The target is an FHA domain-containing protein from unclassified Nitrospirota.

Target sequence: MKRTNKPEDETRIGGPAAPEQKIPSRLQASLVILEGKVPGMEYALTKTYTVIGRDKSADIMPTDSRISRRHAVIVYLDDSYILKDLDSTNGTVMNGAFIKQANLRHGDKFRIGETTFQFVVQENPRNTTYEIE

Starting minibinder: MSEEERQEALSYINQLMILITESEEEYYRLEGELEEILEGGEPEPEIELERAFAALARYAPANPQGRRLLRRFLERFLRAQ

Folding the sequences together gives this model.
């Protein structure tokens, strides 16, 4: 992986030492577009970090010319989802205020460009019975 | 510490790097420091992770959320007996 001849993407997070990172299967999280060009569009958050932007290297590419190439990232850490603005041109707005970084909770809304997303997450109702294995 | 716990700690570190740094330049500088620590041949994973924690901590002094996340890392992976 480190030995490719291709130019590195400017936001290649994870590097060679960042192998398989997984969100527990008991968590089902997604972003739903509430306002924008494609209301109702849903994106599952299946990676421990998800880049939102206009660039083709982003994980989520909303149809919105007012978002930056790499605008924001959603990071999963310790059963929490954290939204971070990546020094975007137009900023990221949550709860009526520009944010640099904020925790996301179920039902929270945020806007980048002219696209408003709602973060939804539910915990798998499967019993979390103690296991020795 | 088991290899599984070490890998979990490394995954946590990767996520902290993006959360605590304020620019791509800081991110890649921290990445380089961490790569040196992790490739440095330290036989004890806890000592390796203590050095990684110290590197991370230099980047988060003005970020209250970053400091909180670093404390959680310390408590989860480097807690004292």
């Amino acid at each position: 992986m480190k030995r490719t001849n291709k130019p590195e993407d400017e936001t290649r997070i994870g590097g060679p030492a960042a192998p398989e990172q997984k969100i527990p299967s008991r968590l089902q999280a997604s972003l739903v577009i509430l306002e924008g060009k494609v209301p109702g569009m849903e994106y599952a958050l299946t990676k421990t970090y998800t880049v939102i932007g206009r660039d083709k290297s982003a994980d989520i590419m909303p149809t919105d010319s007012r978002i930056s190439r790499r605008h924001a990232v959603i990071v999963y850490l310790d059963d929490s989802y954290i939204l971070k603005d990546l020094d975007s041109t137009n900023g990221t707005v949550m709860n009526g205020a520009f944010i640099k970084q904020a925790n996301l909770r179920h039902g929270d809304k945020f806007r980048i460009g002219e696209t408003t997303f709602q973060f939804v997450v539910q915990e798998n109702p499967r019993n979390t019975t103690y296991e020795i294995e | 510490m088991s290899e599984e716990e070490r890998q979990e700690a490394l995954s946590y570190i990767n996520q902290l790097m993006i959360l605590i740094t304020e620019s791509e330049e800081e991110y890649y500088r921290l990445e380089g420091e961490l790569e040196e620590i992790l490739e440095g041949g330290e036989p004890e994973p806890e000592i390796e992770l203590e050095r990684a924690f110290a590197a991370l901590a230099r980047y988060a002094p003005a970020n209250p959320q970053g400091r909180r996340l670093l404390r959680r890392f310390l408590e989860r992976f480097l807690r004292a007996q």

Nothing was measured: all structures and effects on binding are a model's predictions.

The first variant, p.Arg72His + p.Arg76Ala, replaced two arginines in helix 4 of the binder. Neither had assignable contacts, since the starting design, the initial reference, could not be placed reliably on the target. The variant ranked worse and was dropped. Its placement was also uncertain, leaving the result unexplained.

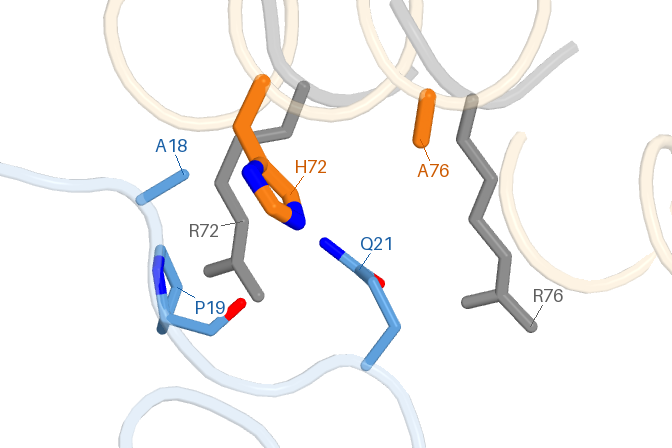
Binder edits p.Arg72His + p.Arg76Ala near target Ala18, Pro19 and Gln21, with the old binder superposed on the new pose, old side chains gray, new ones orange and target residues blue. In every panel, a dashed line is a polar contact in that particular model; the text counts only contacts that most of the models share.

Variant p.Gln15Arg + p.Arg72Glu added a positive charge to helix 1 and reversed one in helix 4, again at positions without known partners. It was predicted to impair binding. No dependable docking emerged to show why.

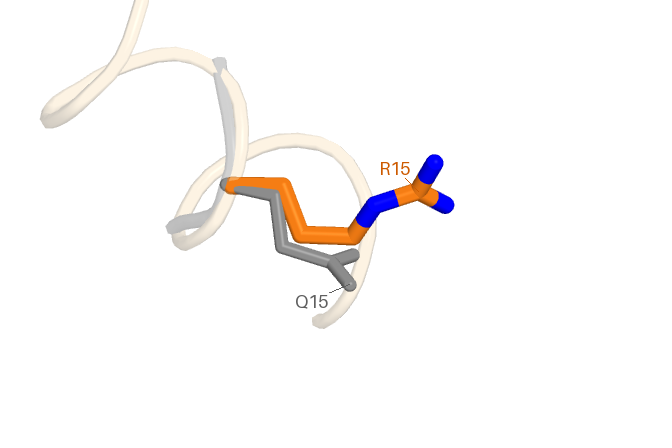
Binder edit p.Gln15Arg, with the old binder superposed on the new pose and no target residue near enough to draw.

In p.Tyr12Trp + p.Asn14Phe, two helix 1 residues with no established contacts became larger aromatics. Predicted affinity increased, and this variant became the reference. A defined interface appeared, with Trp12 against target Leu77 and Asp78, and Phe14 grazing target Ile13. The broad indole plausibly helped seat the helix, although the edits were not separated.

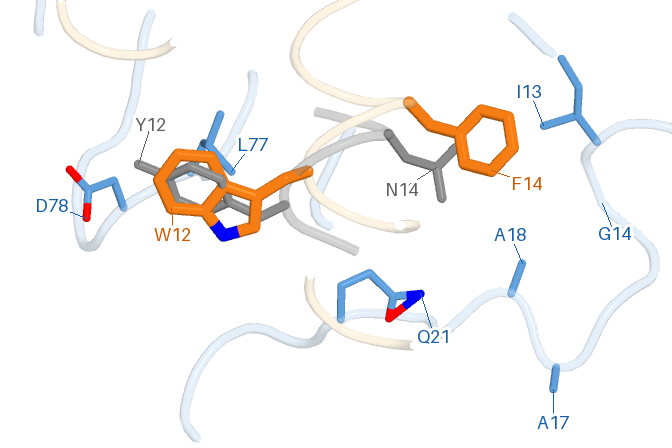
Binder edits p.Tyr12Trp + p.Asn14Phe, with target residues including Ile13, Leu77 and Asp78.

Variant p.Tyr27Phe + p.Gln65Asp altered a helix 2 tyrosine without a lasting partner and a helix 4 glutamine that hydrogen-bonded to target Gln101 and Asn103. The ranking was essentially unchanged, so the reference stayed. Phe27 brushed target Arg12, and Asp65 only skimmed Gln101, suggesting that the glutamine's bonds were dispensable here.

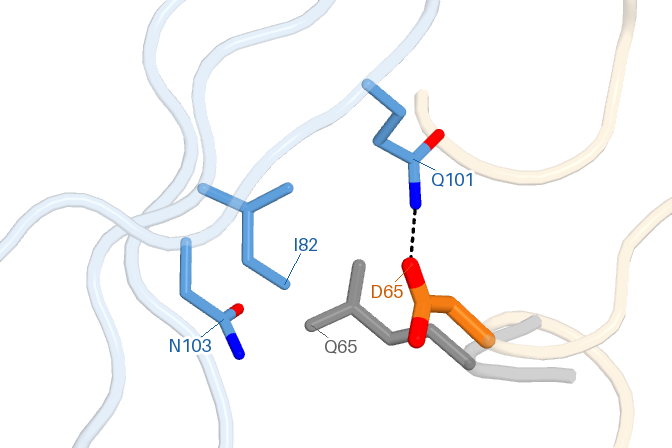
Binder edit p.Gln65Asp with target Ile82, Gln101 and Asn103.

Variant p.Glu24Pro + p.Gln65Met removed the same hydrogen-bonding amide, along with a helix 2 glutamate that formed a salt bridge with target Arg70. It was computed to be neutral and was not kept. Pro24 found no regular partner, while Met65 lay against target Ile82, Gln101 and Ala102. Nonpolar packing may have offset the lost polar interactions.

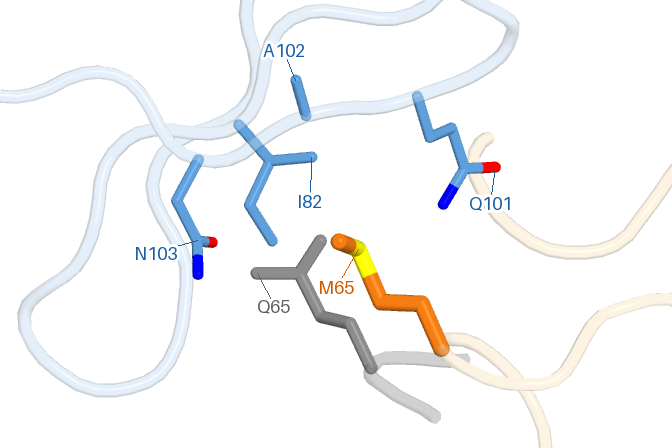
Binder edit p.Gln65Met with target Ile82, Gln101, Ala102 and Asn103.

In p.Phe14Ala + p.Phe77Tyr, the helix 1 ring that grazed target Ile13 was removed, and a helix 4 ring with no persistent contact gained a hydroxyl. Predicted affinity held level, and the reference remained. Neither new residue engaged the target. Phe14 thus seemed expendable, pointing to Trp12 as the likelier source of the earlier gain.

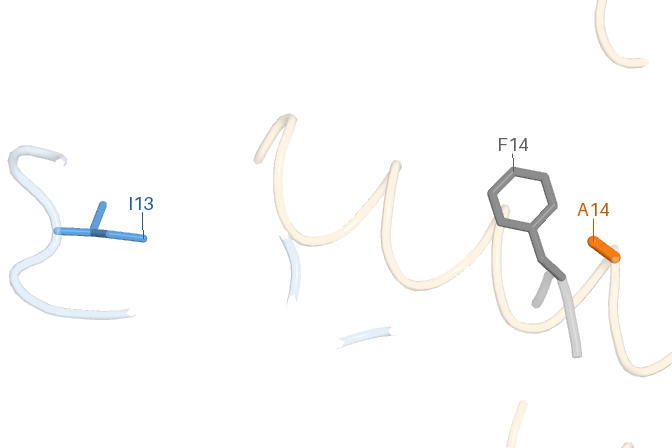
Binder edit p.Phe14Ala beside target Ile13.

Variant p.Trp12Arg + p.Leu19Trp changed two helix 1 residues. Trp12 had rested on target Leu77 and Asp78; Leu19 had packed against target Val75 and Ile82, its backbone hydrogen-bonded to target Lys84. The pair was computed to be strongly unfavorable and was discarded. The binder no longer docked reliably, perhaps through lost aromatic packing at 12, crowding at 19, or both.

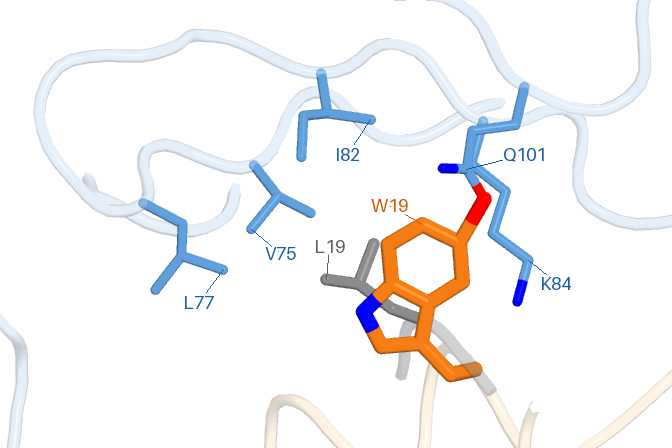
Binder edit p.Leu19Trp with target Val75, Leu77, Ile82, Lys84 and Gln101.

Variant p.Ile18Gly + p.Glu24Leu replaced the glutamate paired with target Arg70 and a helix 1 isoleucine that covered target Tyr49 and Val75 while bonding through its backbone to Lys84. It ranked far worse, and its position on the target became uncertain. Because proline had been tolerated at 24, the likelier cause was glycine, which offers no side chain for packing and destabilizes helices.

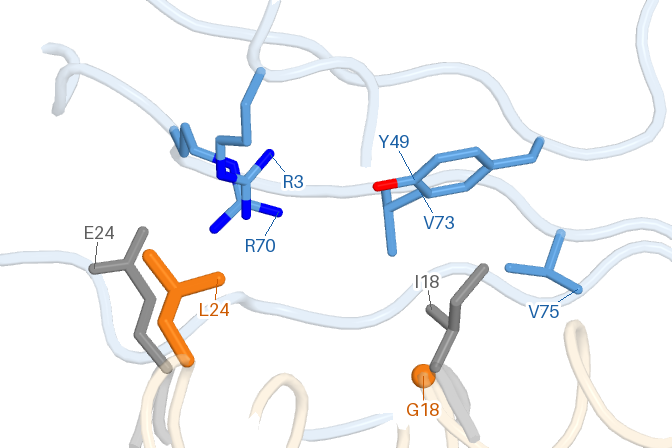
Binder edits p.Ile18Gly + p.Glu24Leu superposed on the earlier pose, near target Tyr49, Arg70 and Val75.

In p.Glu24Tyr + p.Tyr27Phe, helix 2 lost its link to target Arg70 and the hydroxyl of its unengaged tyrosine. By the model, the variant was about as likely to bind as the reference, which was retained. Tyr24 leaned on target Lys6, and Phe27 had no consistent partner. The salt bridge again appeared unnecessary.

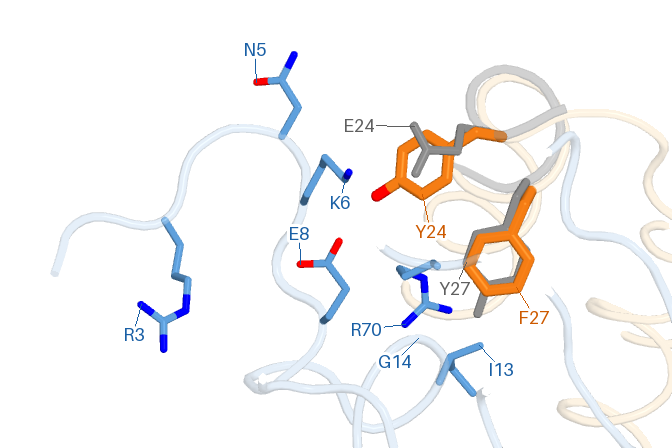
Binder edits p.Glu24Tyr + p.Tyr27Phe, with target residues including Lys6, Ile13 and Arg70.

Variant p.Leu10Met + p.Tyr27Ile exchanged a helix 1 leucine lying against target Pro19 and the same free tyrosine. It ranked about equally and was set aside. Neither replacement held a contact, so both positions were probably peripheral.

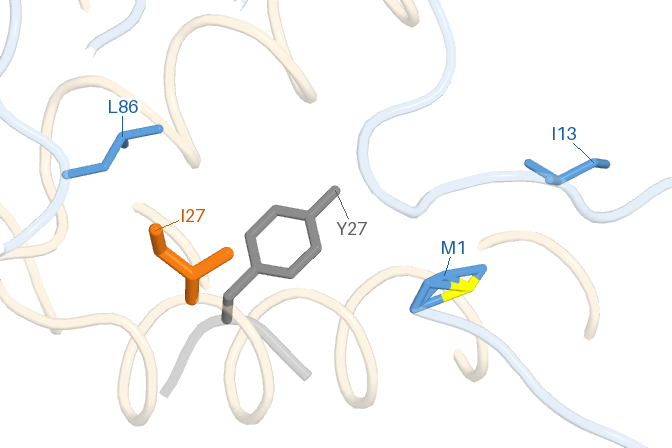
Binder edit p.Tyr27Ile with target Met1, Ile13 and Leu86.

Variant p.Thr21Gln + p.Tyr28Trp enlarged a loop threonine whose backbone hydrogen-bonded to target Lys84 and a helix 2 tyrosine without a stable contact. Predicted affinity decreased sharply, and no trustworthy pose remained. Glutamine may have reshaped the loop, or tryptophan may have disturbed the binder's fold; neither edit was kept.

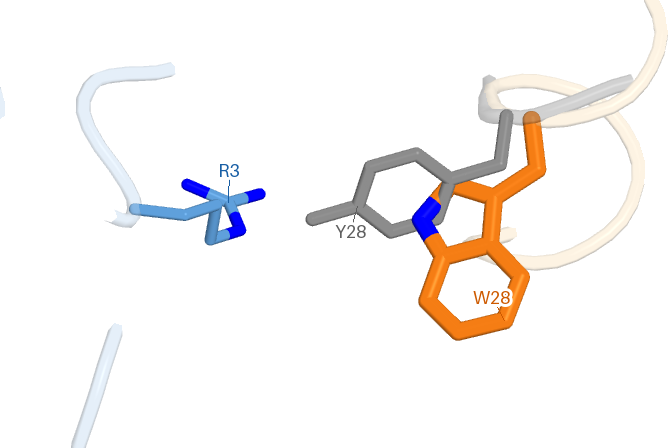
Binder edit p.Tyr28Trp superposed on the earlier pose, beside target Arg3.

In p.Ile18Gln + p.Leu69Glu, polar groups replaced the isoleucine on target Tyr49 and Val75 and a helix 4 leucine on target Leu77. The variant was much less likely to bind, by the model, and could not be placed with confidence. Burying an amide or a carboxylate against nonpolar surface costs hydration, a plausible penalty at either site.

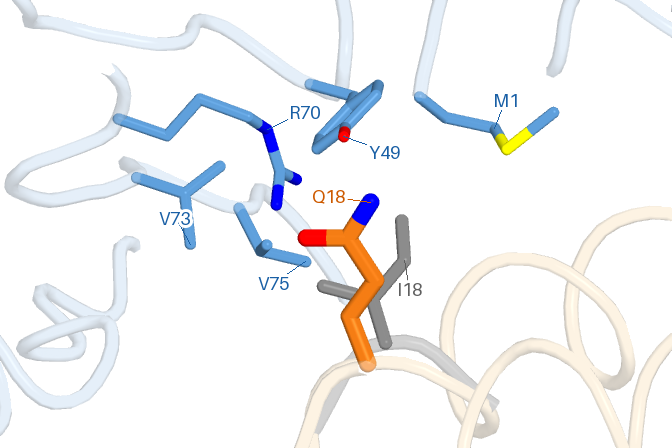
Binder edit p.Ile18Gln superposed on the earlier pose, with target residues including Tyr49, Val73 and Val75.

Variant p.Tyr27Phe + p.Gln65Asn revisited the unengaged tyrosine and shortened the amide bonded to target Gln101 and Asn103. It was predicted to improve binding and became the reference. Phe27 remained free, while Asn65 kept those bonds and also packed against target Ile82. Binder Gln15 gained a hydrogen bond to the backbone of target Tyr76, and the backbone of binder Leu19 gained one to Gln101. The earlier Phe27 variant with Asp65 had been neutral, so the amide apparently mattered: unlike a carboxylate, it can both donate and accept hydrogen bonds.

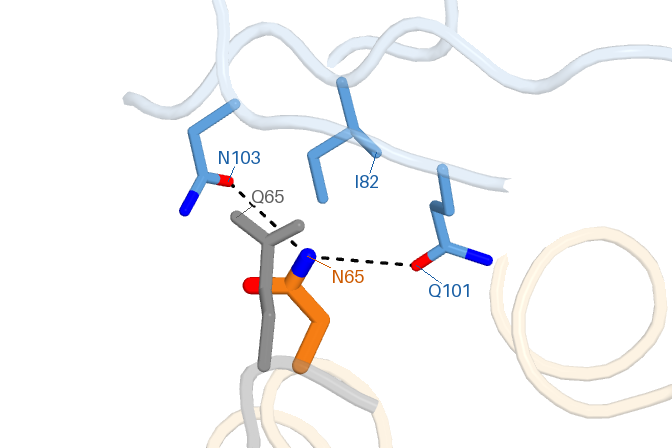
Binder edit p.Gln65Asn with target Ile82, Gln101 and Asn103.

Variant p.Gln7Arg + p.Phe53His changed a helix 1 glutamine that skimmed target Pro19 and a helix 3 phenylalanine with no regular target contact. It was computed to be favorable, and both edits were carried forward. Arg7 only brushed target Pro19 and Gln21, His53 stayed unengaged, and binder Gln15 lost its bond to target Tyr76. These contacts did not explain the gain.

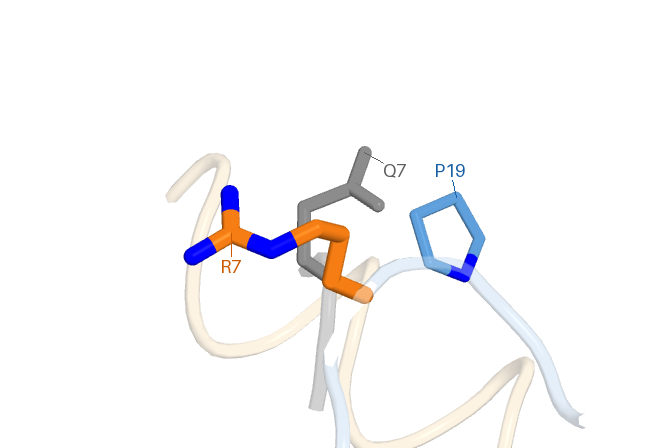
Binder edit p.Gln7Arg beside target Pro19.

In p.Ser11Ile + p.Leu19Phe, helix 1 gained bulk where the serine met target Gln21 and the leucine met target Val75 and Ile82. The variant ranked far worse and lost its defined placement. Like the tryptophan result, this suggested too little room for a ring at 19, although Ile11 could also have interfered.

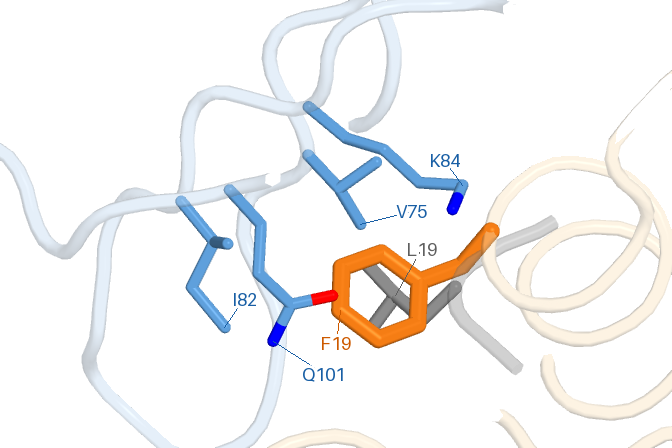
Binder edit p.Leu19Phe with target Val75, Ile82, Lys84 and Gln101.

Variant p.Phe27Tyr + p.Arg72Ile restored the hydroxyl on the free helix 2 ring and replaced a helix 4 arginine that packed against target Asp78 in a salt bridge. Predicted affinity decreased, and the reference stood. Tyr27 grazed target Ile13, and Ile72 scarcely reached Asp78. Since position 27 had seemed permissive, the lost charge pair was the more probable cause.

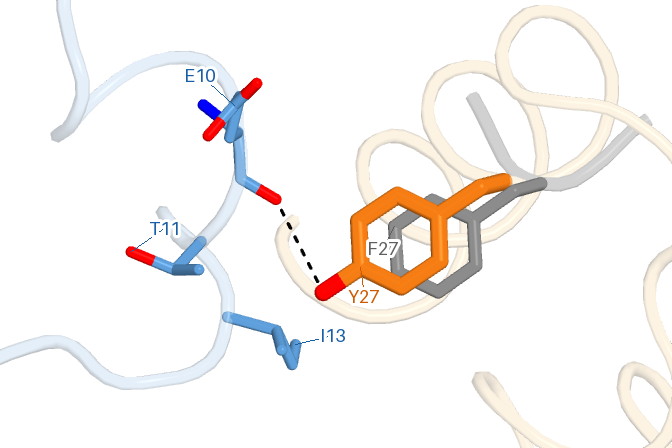
Binder edit p.Phe27Tyr with target Glu10, Thr11 and Ile13.

Variant p.Leu10Thr + p.Leu69Ala shortened a helix 1 leucine, by then without a steady partner, and the helix 4 leucine covering target Leu77 and Asp78. It was predicted to impair binding severely and was rejected. Thr10 met target Pro19, but Ala69 made only glancing contact with Leu77. The binder shifted, and its Asn65 lost contact with target Ile82 and Asn103. Leu69 had probably braced helix 4 against the target.

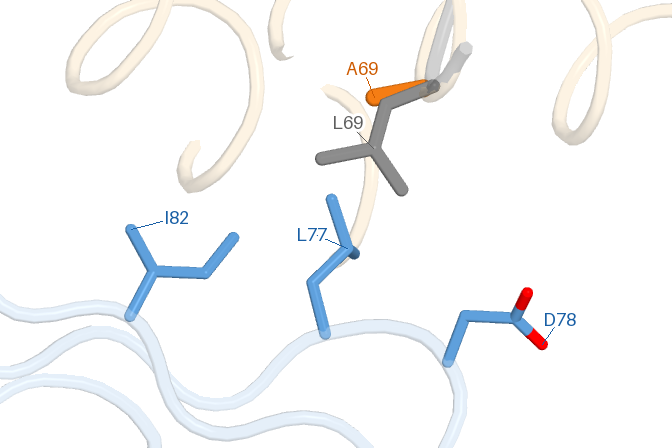
Binder edit p.Leu69Ala with target Leu77, Asp78 and Ile82.

Variant p.Gln15Arg + p.Leu19Ile changed two helix 1 residues. Gln15 had hydrogen-bonded to target Thr48 and packed against Thr48, Val75 and Leu77; Leu19 had covered target Val75 and Ile82, its backbone bonded to Gln101. The variant ranked better and became the reference. The pose shifted, and binder Ser11 left target Gln21. Arg15 kept the packing but bonded to the backbone of target Tyr76 instead, while Ile19 preserved the leucine's contacts. Arginine's long stem and polar tip may suit this site, although neither edit was isolated. Its earlier appearance, in a variant that ranked worse, had been alongside Glu72 and without Trp12.

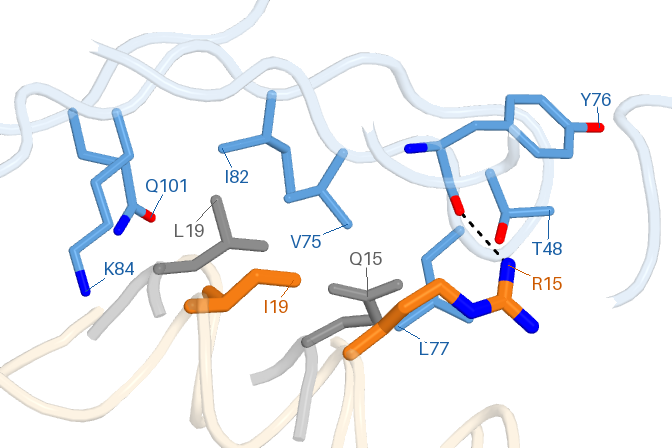
Binder edits p.Gln15Arg + p.Leu19Ile, with target residues including Thr48, Val75, Tyr76, Leu77 and Ile82.

This was the best design overall, ranking far better than the start, with a confidently predicted interface.

Final minibinder: MSEEERREALSWIFRLMIIITESEEEFYRLEGELEEILEGGEPEPEIELERAHAALARYAPANPNGRRLLRRFLERFLRAQ

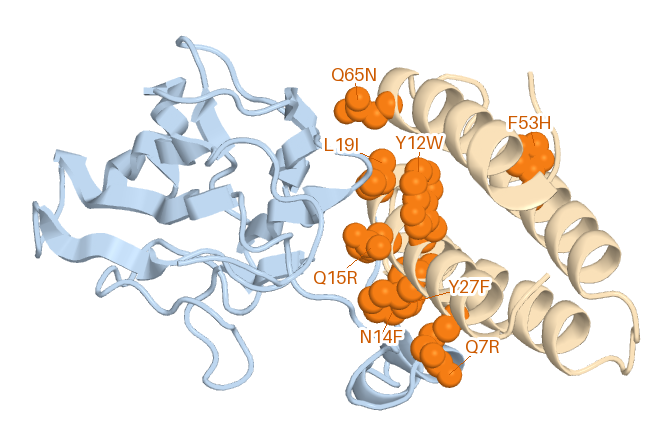
The final complex, with the target pale blue, the binder pale orange and side chains differing from the start as orange spheres.

The predictions favor a binder that covers the target's nonpolar strand residues Tyr49, Val75, Leu77 and Ile82. Helix 1 supplied most of this cover: a large aromatic at 12 and Leu16 on target Leu77, isoleucine at 18 on Tyr49 and Val75, and a branched aliphatic at 19 on Val75 and Ile82. Binder Arg15 combined packing with a backbone-directed hydrogen bond, and Phe14 reached target Tyr49, though it had earlier seemed dispensable.

In helix 4, the model favors a short amide at 65 for target Gln101 and Asn103, leucine at 69 for Leu77, and arginine at 72 for Asp78. Backbone bonds from binder positions 18, 19 and 21 to target Lys84 and Gln101 completed the site, together with the untested binder Glu31, which bonded to the backbone of target Arg12 and Ile13. Binder positions 10, 24 and 27 appeared more tolerant. With the caution that all edits came in pairs, the predictions argue against rings at 19, small or polar residues at 18 and 69, removing the aromatic at 12 or the positive charge at 72, and enlarging 21 and 28 together.